# Designing a nanobody against a WYL domain-containing protein

The target is a WYL domain-containing protein from unclassified Acidobacteriota, and the sequence shown may be just one domain of it.

Target sequence: MPYEVTFTKRVEIMDRGHYINECCVGGDAVVEHLLPAVERRYVAVRANQEDWGWFIWCRQQGVKLAIDIHADDPEQGRFRIHLTSRLRRWGLIDSTRDTPELDELRDLVVAELTPWVDGPCHFARVDKSDQ

Starting nanobody (VHH): QVQLQESGGGLVQPGGSLRLSCTASESIFRFAAVGWYRQISGKERELVARIKFLGSKTDYSDSVKGRFTITRDNTKNTVYLQMNSLKRGDTAVYYCNAISYTYFTDEEIWGQGTQVTVSS

Structure prediction before any mutation:
């Protein structure tokens, strides 16, 4: 099951022409904050903007991990992160799964956000059916 | 398949200027980075300039810093290379290059190239 982390952090927003959609605005600042820690811990690290927000994905021991970042209210600095993992089995690309690697990613992300954000981090497990 | 089309090359005298354009057939937001490489006759392709969309960071080879500027126009799906104070050593075929990190795979796309010749 994926994890959700919500928080408030006011960030500098680039020219709006930099972003695909409103839900992407400011997410680059969140990526920039998290990326050094992710790069220190994991391999094959990639980050990019999509039409729904920003992602960082990386790998550890056959597990693909994703940090999906959404701006719920970029002007107020409200962001939401979903953490997911995928496991490759028998040469097939697996669906999202719970893994120990996902728990380690959660701990890293919360540890990096807690001293940086403008208040508390709210953390929850998210049932896929609620999405 | 996304395609990149270069334009703006040509013959120019030393000290002159040219602006290269690279237009994508689809939105350039899908790319993590877009840039320019050049191939001087008899040499391997080398990076000239690159713009990463994460943080709008630019990167230039030392040989072009201060003379070349890379910019983008998201509404036209176009990246530009403004080349000023051109030197004979800048003569090359210039290639547009785009890198996309999709959720599942990496893609690298090259244009066909445009010739820049600096000669008196």

Numbering runs sequentially along each chain and follows no antibody scheme. All structures and outcomes here are computed, and none of these binders has been made or tested.

The site spans helices, strands and loops. At the start, the nanobody's CDR1 lies against target H18, Y19 and I20. Its CDR2 meets the helical residues D28, V31 and E32, along with W54 on a strand, while CDR3 reaches across strand residues including R46, F55 and D68. Each design is built on and compared with the best so far, called the parent sequence.

## Design 1: S56W

What happens when a small CDR2 serine becomes tryptophan?

Prediction: S56W scores above the parent sequence and is carried forward. Serine only grazes target M14 and H18, whereas tryptophan packs against both, probably because its broad ring spans the gap. Elsewhere, a backbone hydrogen bond to target N48 passes from binder R30 to F31, and binder Y101 gains contact with target A47. Binder Y103 picks up target K64 but loses its packing on W52 and its hydrogen bond to D68.

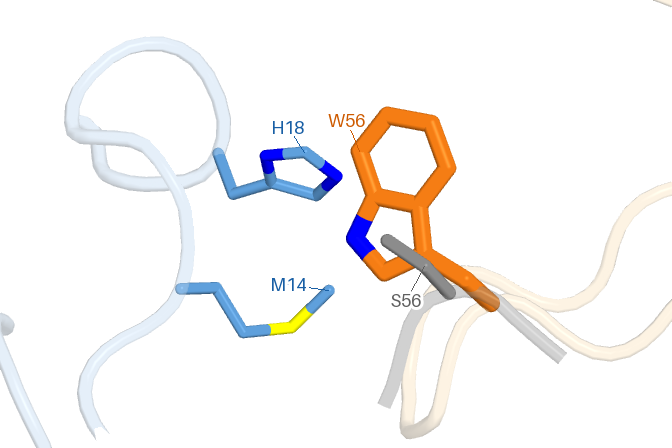
S56W beside target M14 and H18, with the old side chain gray, the new one orange and target residues blue. These views use one predicted model apiece and draw its polar contacts as dashes; the text follows the consensus of the predictions, so the two can differ.

## Design 2: T105S

Does removing a methyl group from this CDR3 threonine matter?

Prediction: T105S leaves predicted binding about the same, and the parent sequence stays. Neither side chain makes lasting contact with the target, so the methyl group seems to have little to contribute.

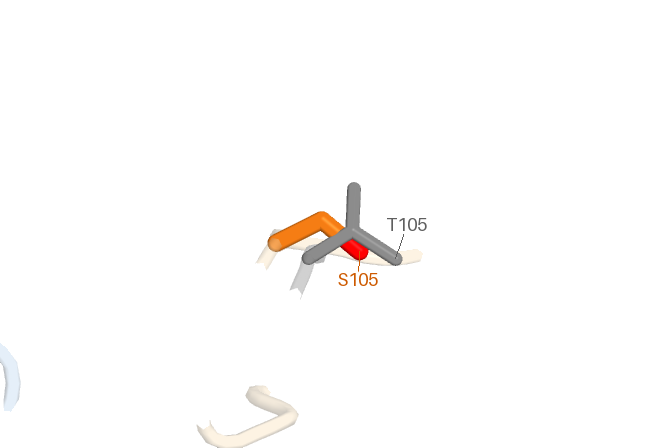
T105S, with no target residue near enough to draw.

## Design 3: L54P

How does proline fare in place of this CDR2 leucine?

Prediction: L54P is predicted to diminish binding and is dropped. Leucine rests against target V31, E32 and W54, while proline keeps no steady contact. Its compact ring probably cannot reach this partly hydrophobic patch, and it may constrain the loop. Binder R30 gains a backbone hydrogen bond to target N48 and a salt bridge with E50, apparently too little to compensate.

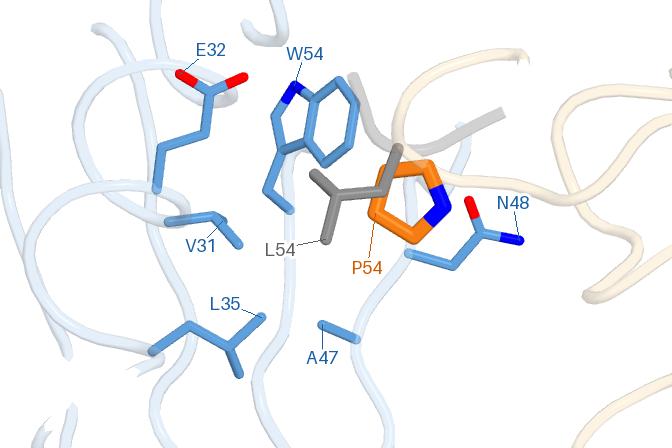
L54P near target V31, E32 and W54.

## Design 4: F29L

What follows from trading an aromatic ring in CDR1 for leucine?

Prediction: By the model, F29L is more likely to bind, and it becomes the parent sequence. Both side chains pack against target H18, Y19 and I20, so these contacts do not explain the gain. Binder R30 adds a backbone hydrogen bond to target N48 and a salt bridge with E50, which may help, while binder L54 loses touch with target E32.

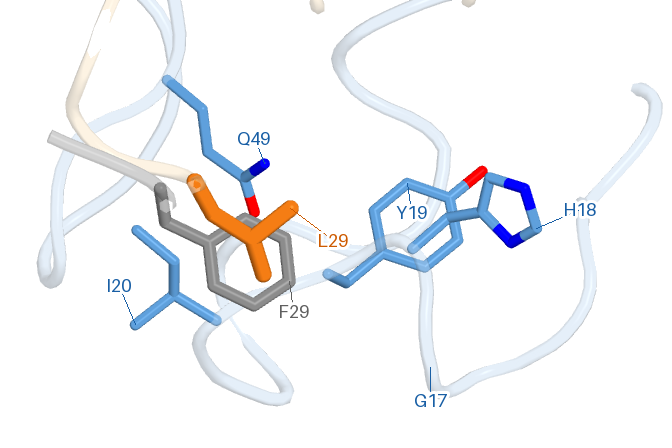
F29L beside target H18, Y19 and I20.

## Design 5: R30N+Y101V

What if a CDR1 arginine and a CDR3 tyrosine both give way to smaller residues?

Prediction: R30N+Y101V is predicted to stabilize the complex, and both substitutions are kept. Binder N30 retains the backbone hydrogen bond to target N48 but gives up the salt bridge with E50. Like the tyrosine, V101 packs on target R46 and F55, but it trades A47 for N48, to which it also forms a backbone hydrogen bond.

Binder T102 gains a backbone hydrogen bond to target W57, and L54 adds contact with target D28 and E32. Meanwhile, binder L29, F31 and Y103 let go of target Y19, N48 and R86, respectively. The smaller valine may let CDR3 settle closer to the strands, but neither substitution can be credited alone.

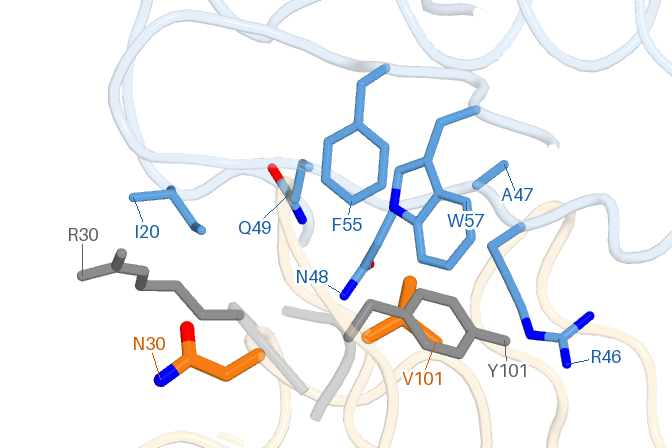
R30N+Y101V near target R46, N48 and F55.

## Design 6: L29N+T102I

Can CDR1 take a more polar residue while CDR3 takes a more hydrophobic one?

Prediction: L29N+T102I scores far below the parent sequence and is discarded. Previously, binder L29 packs on target H18 and I20, and T102 makes a backbone hydrogen bond to target W57. The model cannot place the new design with confidence, so its contacts are unknown. Asparagine may suit the surface around target I20 poorly, but either substitution could be responsible.

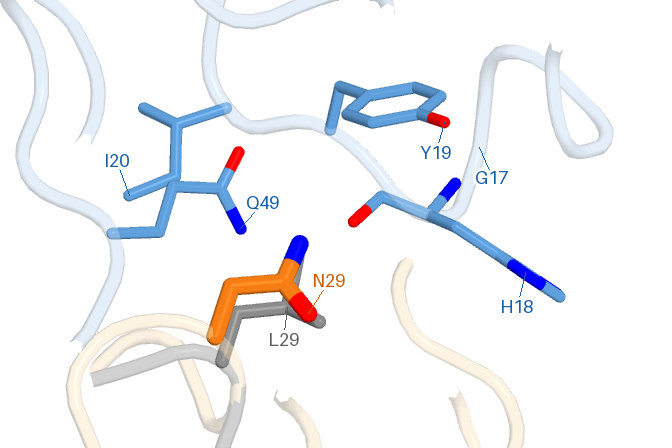
L29N near target H18, Y19 and I20.

## Design 7: L54R

What does a positive charge in CDR2 do beside the target's acidic helix residues?

Prediction: L54R is predicted to bind much more weakly and is not kept. Arginine forms a salt bridge with target E32 and touches L35, but leucine's packing on D28, V31, E32 and W54 disappears. An exposed charge pair seems a poor exchange for covering that patch.

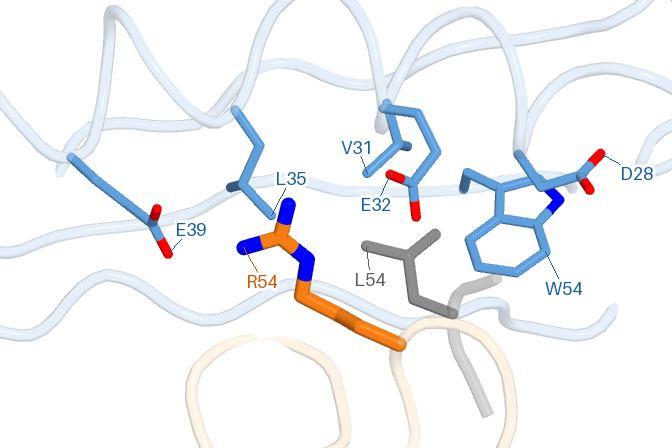
L54R among target D28, V31, E32, L35 and W54.

## Design 8: F31W+D106I

How does a larger CDR1 ring combine with isoleucine in place of a CDR3 aspartate?

Prediction: F31W+D106I is predicted to destabilize the complex severely, so the parent sequence stands. Either ring at binder position 31 only brushes target N48. Binder I106 still packs on target R46 but cannot form aspartate's salt bridge with it. Backbone hydrogen bonds from binder T102 to target W57 and from Y103 to target K64 also vanish. The missing charge is a plausible cause, though the tryptophan's effect is not separated from it.

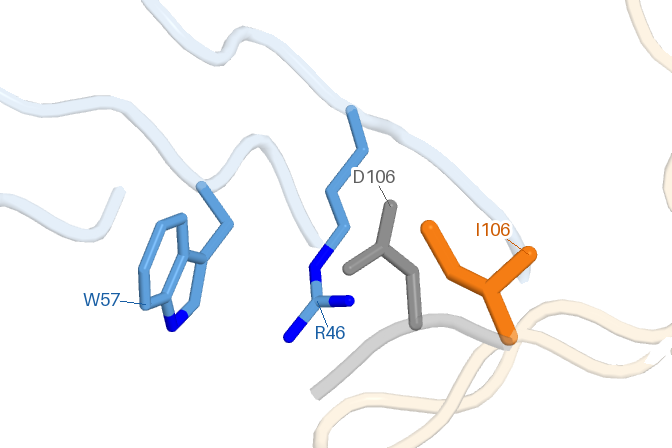
D106I beside target R46 and W57.

## Design 9: L54Q

Can a neutral polar side chain stand in for the CDR2 leucine?

Prediction: The model finds L54Q far less likely to bind, and it is set aside. Glutamine leaves target D28, V31, E32 and W54 and makes only glancing contact with N48. Binder W56 also loses a hydrogen bond to target H18. Together with the proline and arginine results, this suggests the patch needs a hydrophobic side chain with leucine's reach.

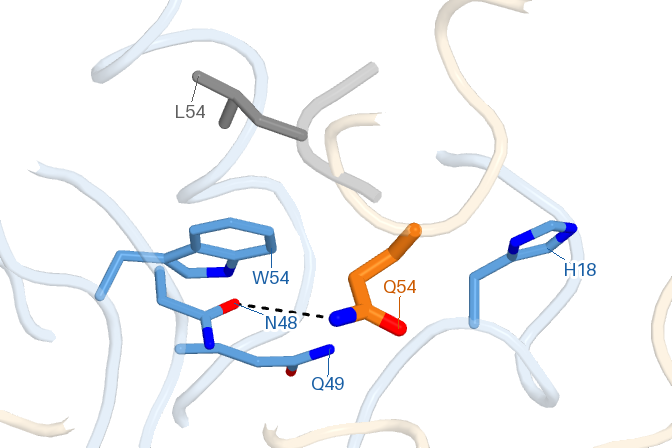
L54Q near target N48 and W54, with the old binder overlaid on the new pose.

## Design 10: L29F

What does phenylalanine do at this CDR1 position now that N30 and V101 are present?

Prediction: L29F is predicted to boost binding and is adopted. Leucine here contacts target H18 and I20. Phenylalanine extends that packing to Y19 and Q49 and makes a backbone hydrogen bond to N48, while binder N30 loses its own. Since design 4 favors the opposite substitution, the preference probably depends on the surrounding binder residues and how the loop sits.

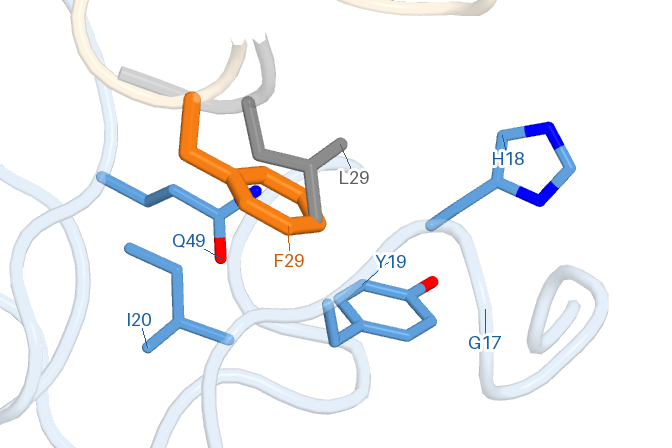
L29F among target H18, Y19, I20 and Q49.

## Design 11: F53Q

What happens when a CDR2 phenylalanine becomes glutamine?

Prediction: F53Q is predicted to bind more tightly and becomes the parent sequence. Phenylalanine packs on target Q49 and W54, and glutamine keeps only W54. Binder N30 regains its backbone hydrogen bond to target N48. A slim polar side chain may fit better beside target N48 and Q49, although its own contacts do not establish that.

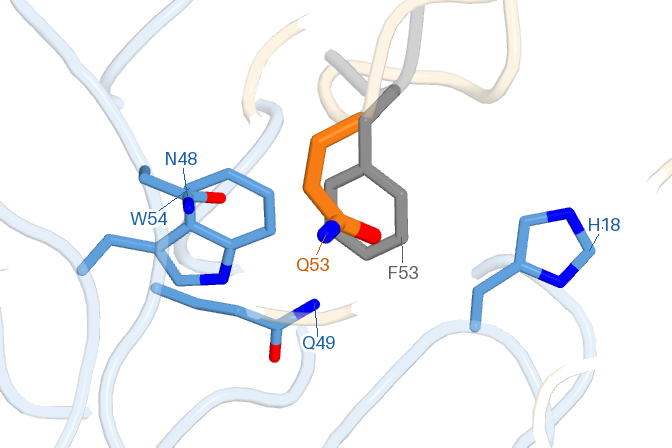
F53Q near target N48, Q49 and W54.

## Design 12: F29L

How does leucine fare at this CDR1 position with Q53 in place?

Prediction: F29L scores far below the parent sequence, which keeps F29. The packing on target H18, Y19, I20 and Q49 is lost, as is the backbone hydrogen bond to N48, which leucine merely skims. The substitution that helps in design 4 now seems unable to hold CDR1 in place, so a result in one background need not transfer to another.

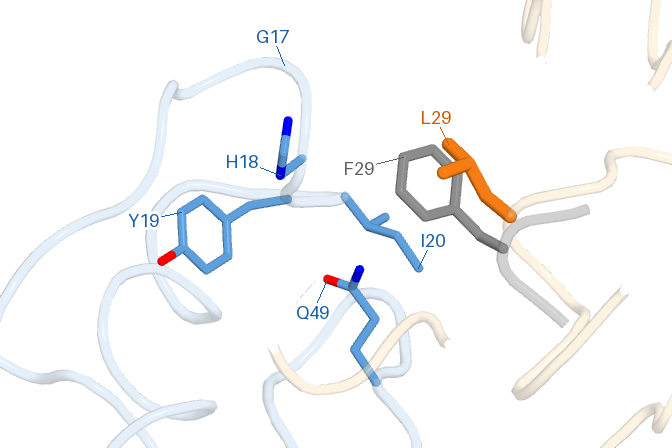
F29L near target H18, Y19, I20 and Q49.

## Design 13: Q53I

Does a branched hydrophobic residue suit this CDR2 position?

Prediction: Q53I is less likely to bind, by the model, and Q53 stays. Isoleucine loses glutamine's packing on target W54 and only lightly touches N48 and Q49. Glutamine outscores both phenylalanine and isoleucine, which suggests that this spot favors a flexible polar side chain.

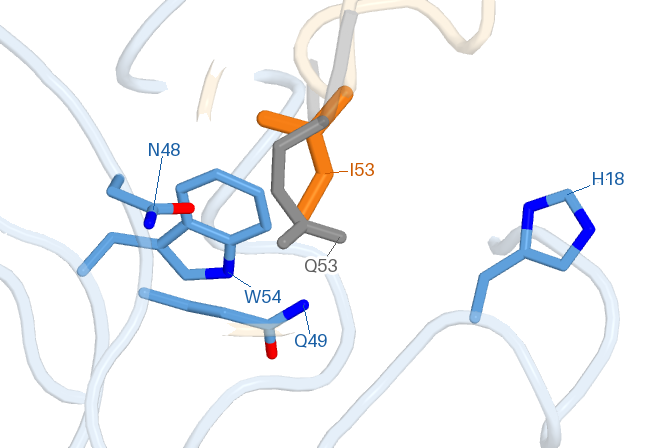
Q53I beside target N48, Q49 and W54.

## Design 14: Y103Q

Can glutamine take over from this CDR3 tyrosine?

Prediction: Y103Q is predicted to diminish binding and is left behind. Tyrosine packs on target E50, W52, F55, A66 and D68, hydrogen bonds to D68 and R86, and makes backbone hydrogen bonds to E50, W57 and K64. Glutamine keeps only the backbone bond to E50, though binder Q53 gains a hydrogen bond to target N48. The site probably benefits from tyrosine's pairing of a broad ring with a polar tip.

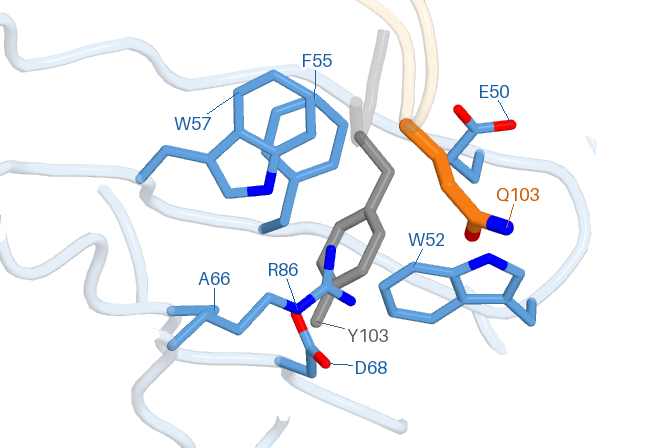
Y103Q among target E50, W52, F55, D68 and R86.

## Design 15: W56F

What changes with a smaller aromatic ring at this CDR2 position?

Prediction: W56F scores about level with the parent sequence, so W56 remains. Both rings pack against target H18, suggesting that an aromatic surface matters more here than tryptophan's extra size.

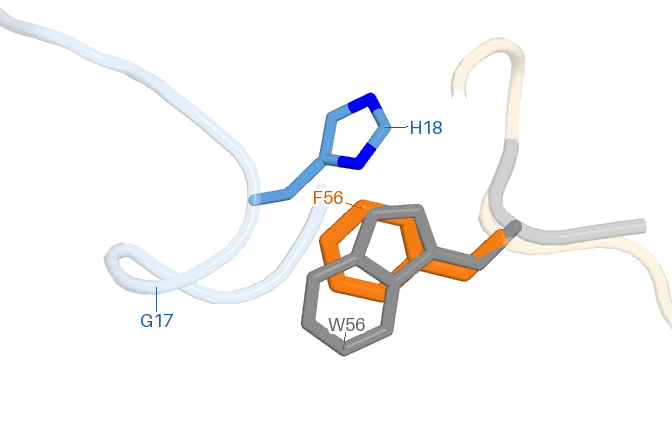
W56F beside target G17 and H18.

## What this target wants from a binder

The best sequence is design 11, which differs from the start by R30N+F53Q+S56W+Y101V. It scores far above the starting nanobody, and its interface is predicted with confidence.

Final sequence: QVQLQESGGGLVQPGGSLRLSCTASESIFNFAAVGWYRQISGKERELVARIKQLGWKTDYSDSVKGRFTITRDNTKNTVYLQMNSLKRGDTAVYYCNAISVTYFTDEEIWGQGTQVTVSS

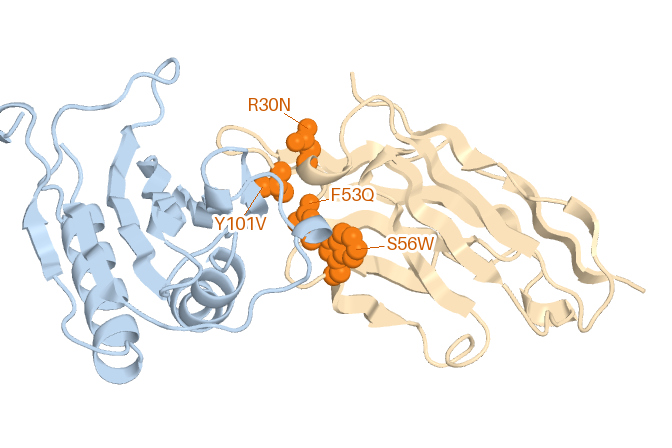
The final complex, with the target pale blue, the binder pale orange and side chains that differ from the start as orange spheres.

In CDR1, the predictions favor phenylalanine at position 29 in this final background, covering target H18, Y19, I20 and Q49. In CDR2, they favor polar glutamine at 53 beside target W54, leucine at 54 on the patch around target V31, and an aromatic ring at 56 against target H18. In CDR3, they favor tyrosine at 103, which combines packing with hydrogen bonds to target D68 and R86.

Binder N30 and V101, favored as a pair, join F29 in making backbone hydrogen bonds to target N48. Binder D106 forms a salt bridge with target R46 and is probably worth keeping, though it is never changed alone. Binder K57 pairs with target E32, and framework N74 hydrogen bonds to the backbone of target G17, but neither is varied. Position 105 tolerates threonine or serine.

The predictions argue against proline, arginine or glutamine at binder position 54, phenylalanine or isoleucine at 53, glutamine at 103, and leucine at 29 in the final background. They also disfavor the combinations L29N+T102I and F31W+D106I.